# Design review: a minibinder against a DUF327 domain-containing protein

The target was a DUF327 domain-containing protein from Bacillota.

Target sequence: MKINKVQNVNVEKIKGKENIDTDSIMFTELLTKKRDKQTLEKLNKLIEDIRSLGKDLVEKRTVDNLLRYKKMIREFKKEAMEYSLRLEKQGGFRRGGRTKILKIVKKVDEKLIQLTDEVLSKEKKGLNILKLVGEIEGLLIDIYT

Starting binder: DLDEIVYTFLDKIKKVDDKKKLVKLFKRFKKAVKATGRTDEEVKEIFEFFAKKNPELAKYLNQ

The predicted pose of the binder on its target:
Amino acid sequence: MKINKVQNVNVEKIKGKENIDTDSIMFTELLTKKRDKQTLEKLNKLIEDIRSLGKDLVEKRTVDNLLRYKKMIREFKKEAMEYSLRLEKQGGFRRGGRTKILKIVKKVDEKLIQLTDEVLSKEKKGLNILKLVGEIEGLLIDIYT
Amino acid sequence: DLDEIVYTFLDKIKKVDDKKKLVKLFKRFKKAVKATGRTDEEVKEIFEFFAKKNPELAKYLNQ
Repeated sequence: MKINKVQNVNVEKIKGKENIDTDSIMFTELLTKKRDKQTLEKLNKLIEDIRSLGKDLVEKRTVDNLLRYKKMIREFKKEAMEYSLRLEKQGGFRRGGRTKILKIVKKVDEKLIQLTDEVLSKEKKGLNILKLVGEIEGLLIDIYT
Repeated sequence: DLDEIVYTFLDKIKKVDDKKKLVKLFKRFKKAVKATGRTDEEVKEIFEFFAKKNPELAKYLNQ
């Protein structure tokens, strides 16, 4: 689809008709597949960045490193939630597929609260930080595997 | 520095058992963190676990 300004929105309304052109359906599917591939590539890149920030937080337990780590997790969650919404609209999930992603995001949020407590509680050792960072990474990877 | 501000607050809240005093202390802390150039969102990122345990504080994290 060429960049036609505002017309992408209007195309969705037109597609409610029964006589959808076969070439139009195939083209729409190709655009959707390309967008999904780009999203998955972006999620993989975010995972690498999150892994690196997690190492920084384990090595240097500072509030700034905590903020950087949690900001990158927030970006990942945003991309993952947008991806799950697109799959749901396309009928690409079995029933409950978006529910799985939402459940994983909730677990990540709970782990982030625990991580924040671990970083801010001076009496705790870095061993729990390493464990939590690893668990968060595993949950994020589970979103798209 | 940000670490000193955060850890000073955490030391002080361990000694507070009154909800009204806790809210007042948090408001002073939030102001101190924002004075270092942090946004409301960054304050929320630091203290989200307090909102989980203390519903009275949740409204001040979102302001």

All structures and binding effects here are model predictions, and experiments might show otherwise.

## 1. Asp3Asn and Lys52Arg

In the starting binder, the first template, Asp3 on helix 1 touched target Thr62 and Val63, hydrogen-bonding to the latter's backbone. Lys52 on helix 3 grazed target Ile113. Together, Asp3Asn and Lys52Arg made predicted binding stronger, and this design became the template.

Asn3 kept the hydrogen bond, while Arg52 formed a salt bridge with target Asp117. Arginine's longer reach may explain the gain, though neither swap was tested alone.

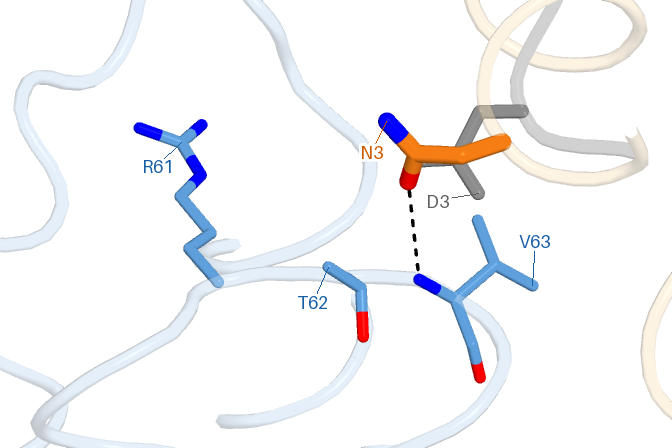
Asp3Asn beside target Arg61, Thr62 and Val63, with the old side chain gray, the new one orange and target residues blue. These views use one predicted model apiece and draw its polar contacts as dashes; the text goes by what most predictions agree on, which may be fewer bonds.

## 2. Lys44Met and Phe49Tyr

On helix 3, Lys44 had no steady target contact, while Phe49 lay against target Thr116, Asp117 and Leu120. What these swaps produced in the model was essentially unaltered binding, so the template stayed.

Tyr49 covered the same patch, as expected of a similar ring. Met44 found no partner, and binder Leu10 lost contact with target Leu120.

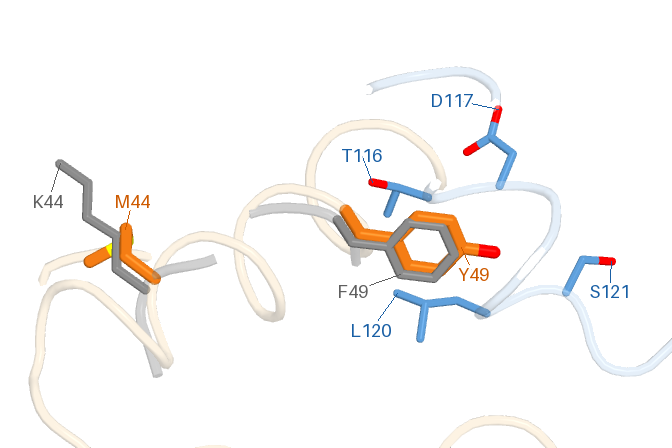
Phe49Tyr and Lys44Met, with target Thr116, Asp117, Leu120 and Ser121.

## 3. Thr36Glu and Phe49Tyr

This step again added a hydroxyl to the ring facing target Thr116, Asp117 and Leu120, and replaced Thr36, off the interface on helix 2. The variant showed better predicted binding, and both swaps were carried forward.

Neither position gained a partner, so the contacts did not explain the improvement. The difference from step 2 could reflect a benefit from Glu36 or a cost from Met44.

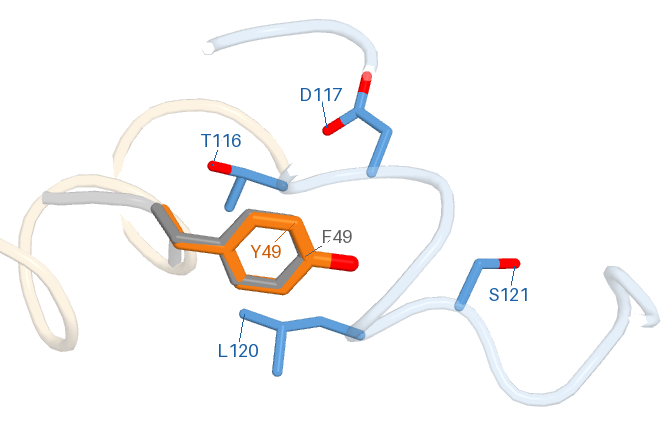
Phe49Tyr beside target Thr116, Asp117, Leu120 and Ser121.

## 4. Asn3Ile and Arg52Leu

Hydrophobic side chains replaced Asn3, which bonded to the backbone of target Val63, and Arg52, which paired with target Asp117. Against the template, predicted binding was far worse, and the swaps were dropped.

The binder could not be placed reliably. Neither new side chain can form those polar interactions, a likely cause.

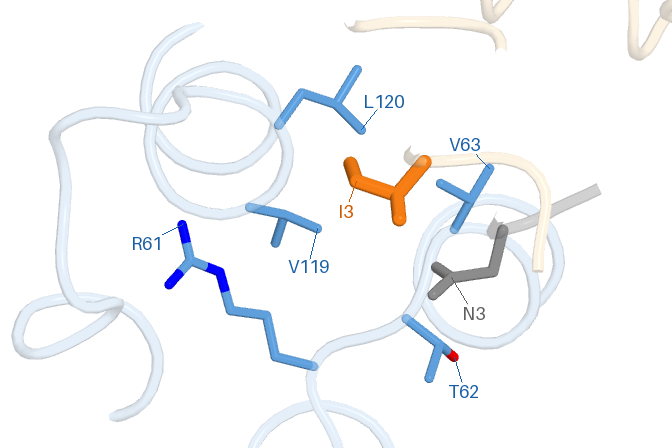
Asn3Ile, with target Arg61, Thr62, Val63, Val119 and Leu120.

## 5. Tyr7Phe and Asp18Ser

Tyr7 on helix 1 rested on target Leu120 and Lys122 and hydrogen-bonded to the backbone of target Val119. Asp18, in a loop, had no steady target partner. These swaps tended to leave modelled binding alone, and the template stood.

Phe7 lost the hydrogen bond but kept the packing, suggesting that the ring mattered more than its hydroxyl.

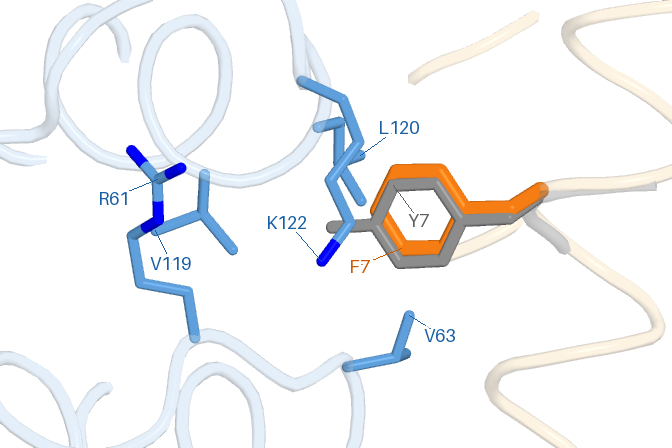
Tyr7Phe near target Val63, Val119, Leu120 and Lys122.

## 6. Asn3Phe and Glu42Trp

Aromatics replaced Asn3, at target Thr62 and Val63, and Glu42, which leaned on target Leu67 from helix 3. The prediction was a large regression from the template, and neither swap was kept.

No dependable binding arrangement emerged. Losing the Asn3 hydrogen bond, or crowding the interface at either site, could have been responsible.

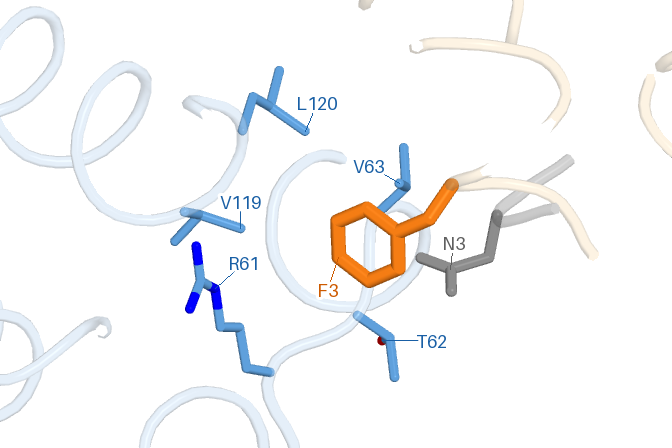
Asn3Phe, with target Arg61, Thr62, Val63, Val119 and Leu120.

## 7. Asn3Gly and Tyr49His

Asn3 held the backbone of target Val63, and Tyr49 covered target Thr116, Asp117 and Leu120. Swapping in glycine and histidine made predicted binding much weaker, leaving the template in place.

Gly3 only brushed target Val63, without the hydrogen bond. His49 kept tyrosine's partners, and binder Arg52 gained target Ile113. The missing bond was a plausible cause, although histidine's smaller, more polar ring may also have contributed.

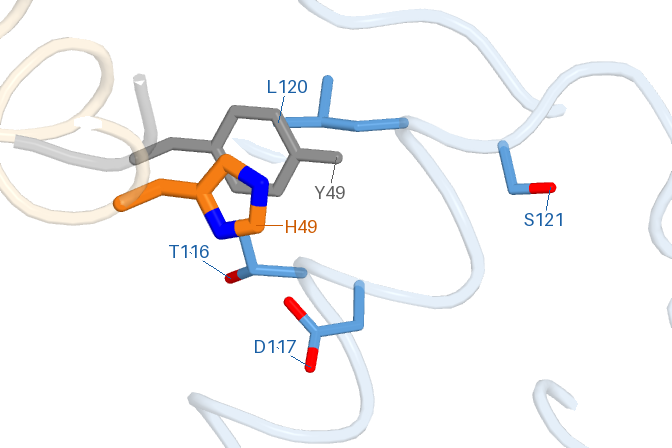
Tyr49His beside target Thr116, Asp117, Leu120 and Ser121.

## 8. Leu10Gln, Glu42Phe and Tyr49His

Leu10 on helix 1 and Tyr49 both touched target Leu120, while Glu42 touched target Leu67. The triple variant showed far poorer computed binding and was set aside.

Phe42 reached target Leu67 and Arg68, but Gln10 only skimmed target Leu120 and Ser121, and both His49 and Arg52 lost target Asp117. Thinner hydrophobic cover and the broken salt bridge probably contributed.

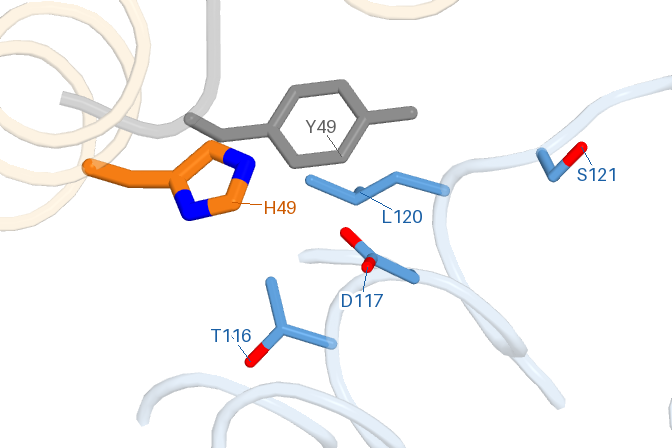
Tyr49His, with target Thr116, Asp117, Leu120 and Ser121.

## 9. Leu2Phe, Tyr7Val and Arg38Glu

Leu2 on helix 1 touched target Val63, Tyr7 engaged target Val119, Leu120 and Lys122, and loop residue Arg38 paired with target Asp64. What these swaps produced was much weaker predicted binding, and none was retained.

Phe2 spread across target Val63, Asp64 and Leu67, but Val7 scarcely reached target Lys122, and Glu38 put a negative charge beside target Asp64. Repulsion and the lost ring likely outweighed any added packing.

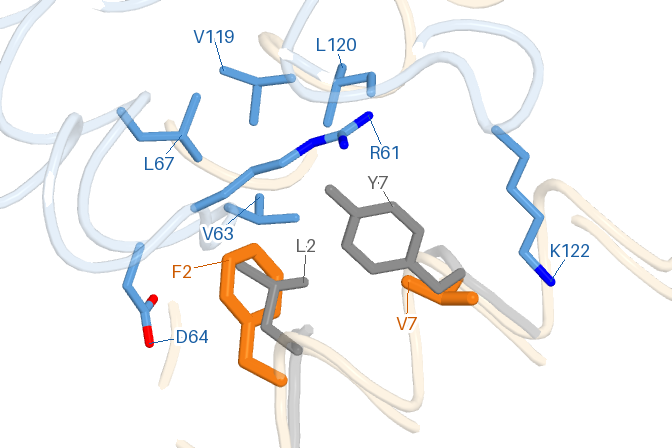
Leu2Phe and Tyr7Val, with target Val63, Asp64, Leu67, Leu120 and Lys122.

## 10. Leu10Trp and Arg52His

Leu10 sat against target Leu120, and Arg52 formed the salt bridge to target Asp117. Compared with the template, the variant was modelled as far worse and was discarded.

Trp10 shifted onto target Ser121, Lys122 and Glu123, while the shorter, mostly neutral His52 lost steady contact. New hydrogen bonds, from Asn3 to the backbone of target Arg61 and from Tyr49 to target Asp117, apparently did not compensate.

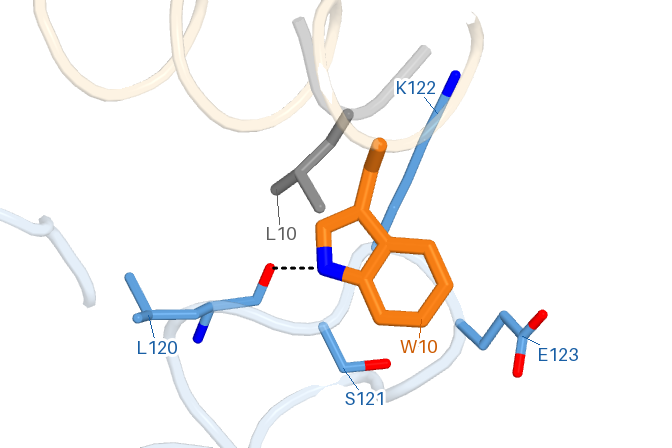
Leu10Trp beside target Leu120, Ser121, Lys122 and Glu123.

## 11. Ile46Ala and Lys53Ile

On helix 3, Ile46 nestled against target Val63 and Leu67, and Lys53 paired with target Asp117. These swaps sharply worsened predicted binding and were not adopted.

Ala46 hardly reached target Leu67, which binder Glu42 and Glu45 also lost, and Ile53 had no steady partner. A gap in the hydrophobic packing and a lost charge pair were both plausible costs.

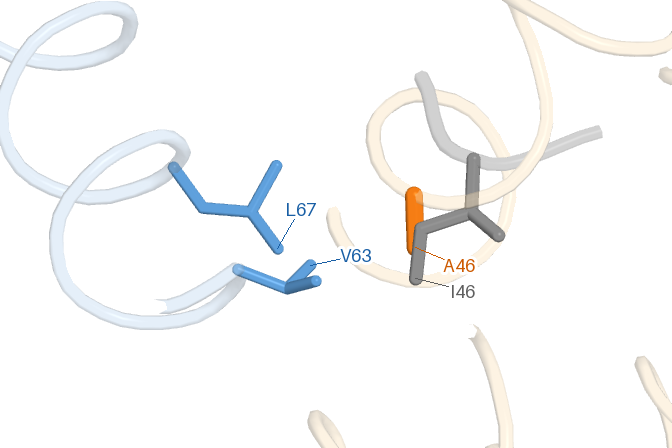
Ile46Ala beside target Val63 and Leu67.

## 12. Asp11Leu and Glu41Lys

Asp11 on helix 1 formed a salt bridge with target Lys122, as did Glu41 on helix 3 with target Arg74. The computed result was a steep regression from the template, which was retained.

The binder's position became uncertain. Leucine cannot pair with a charge, and Lys41 would be expected to repel target Arg74, so either swap could have hurt.

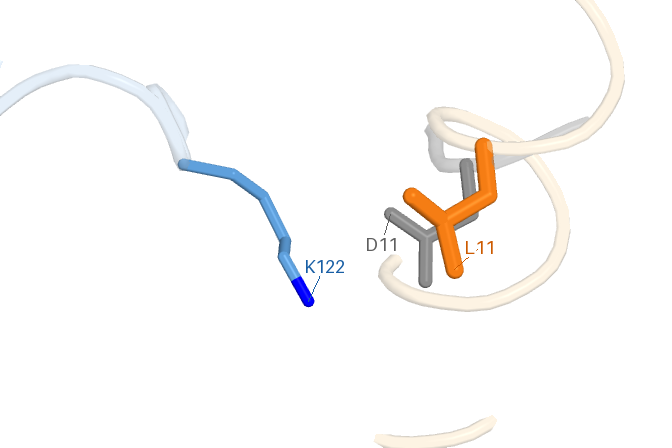
Asp11Leu laid onto the earlier design's pose, near target Lys122.

## 13. Tyr7Leu and Tyr49Thr

Both binder tyrosines touched target Leu120, with Tyr7 extending to target Lys122 and Tyr49 to target Thr116 and Asp117. Replacing them made predicted binding far weaker, so the template stood.

The model gave no trustworthy placement. The smaller side chains probably could not cover the surface the rings had occupied.

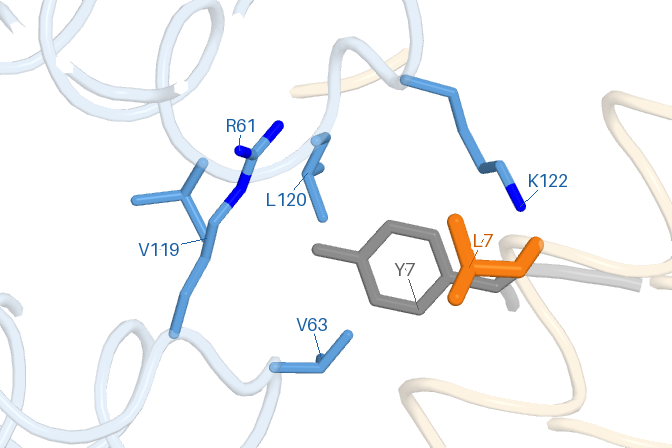
Tyr7Leu laid onto the earlier design's pose, near target Val63, Val119, Leu120 and Lys122.

## 14. Tyr7Phe, Arg38Lys and Glu45Asp

Tyr7 contacted target Val119, Leu120 and Lys122, and Arg38 paired with target Asp64. Glu45 on helix 3 touched target Leu67 and bridged to target Lys70 and Arg74. What these conservative swaps produced was tighter predicted binding, and the variant became the template.

Phe7 gave up the backbone hydrogen bond and added target Val63. Lys38 kept its salt bridge and added target Leu67, despite approaching the positive target Arg68, while Asp45 kept glutamate's partners. Binder Leu2 and Arg52 gained target Asp64 and Ile113, respectively. A closer fit with the charge pairs intact may explain the gain, but no single swap could be credited.

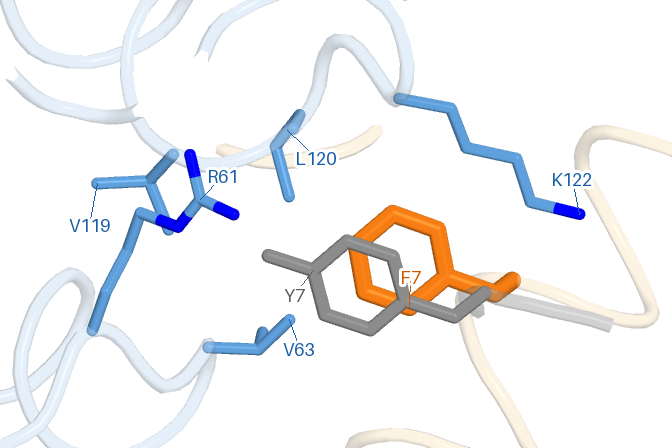
Tyr7Phe, with target Arg61, Val63, Val119, Leu120 and Lys122.

## 15. Phe9Tyr and Lys44Met

Neither Phe9 on helix 1 nor Lys44 on helix 3 steadily touched the target. The variant showed poorer predicted binding and was dropped.

The new residues also stayed off the interface, yet Phe7 lost target Val63 and Asp45 lost its salt bridge to target Lys70, while Ile46 regained target Val63. This suggested an indirect shift in how the helices sat.

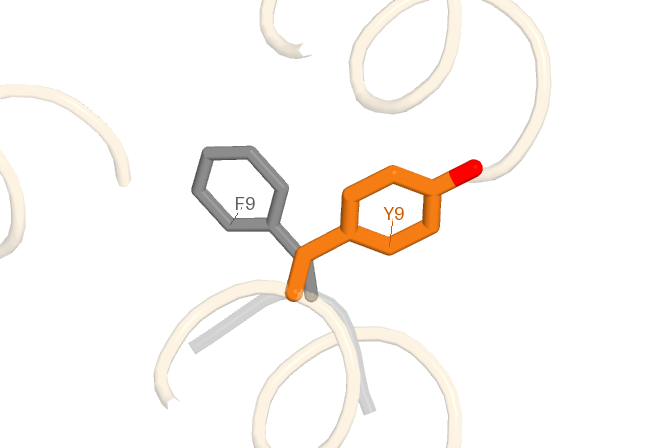
Phe9Tyr, with no target residue near enough to be drawn.

## 16. Thr39Ser and Val43Thr

Loop residue Thr39 and Val43 on helix 3 both lacked steady target contacts. Against the template, the swaps were predicted to be far worse, and neither was kept.

Neither new residue engaged the target, but binder Leu2, Phe7 and Lys38 lost their packing against target Asp64, Val63 and Leu67, respectively. Direct contacts offered no explanation, though the original residues may have supported the binder's fold.

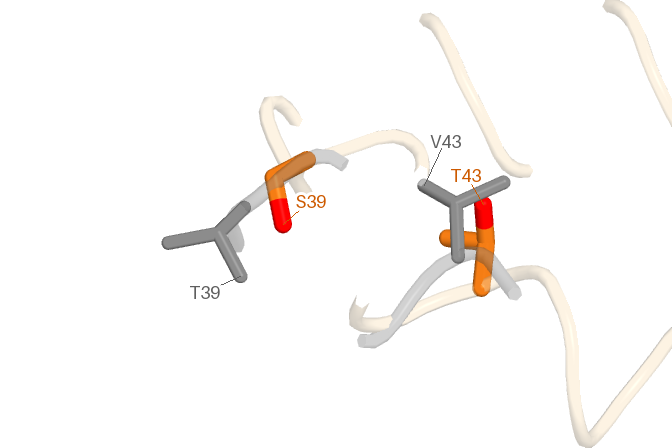
Thr39Ser and Val43Thr, with no target residue near enough to be drawn.

## The final design and what the target wants

The step 14 design was the best overall, with far better predicted binding than the start. It carried Asp3Asn, Tyr7Phe, Thr36Glu, Arg38Lys, Glu45Asp, Phe49Tyr and Lys52Arg.

Final binder: DLNEIVFTFLDKIKKVDDKKKLVKLFKRFKKAVKAEGKTDEEVKDIFEYFARKNPELAKYLNQ

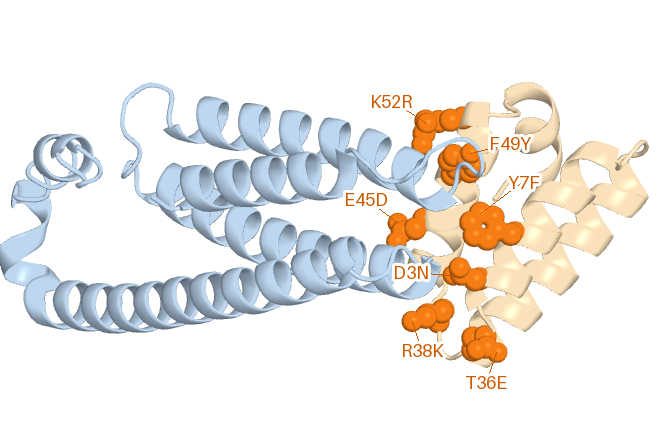
The final complex, with the target pale blue, the binder pale orange and side chains that differ from the start as orange spheres.

The predictions favored hydrophobic cover over target Val63, Leu67 and Leu120, supplied by binder Leu2, Val6 and Ile46 and by phenylalanine or tyrosine at positions 7 and 49. Binder position 3 suited a small hydrogen-bonding side chain such as asparagine. Around this center, they favored complementary charges: Asp11 for target Lys122, a basic residue at 38 for target Asp64, acids at 41 and 45 for target Arg74 and Lys70, and Arg52 for target Asp117.

Because swaps were always combined, individual preferences remained inferences. On that basis, the predictions argued against removing or reversing those charges, shrinking binder positions 7, 46 or 49, and placing bulky aromatics at 3, 10 or 42. They also favored leaving binder Phe9, Thr39 and Val43 alone, although none steadily touched the target.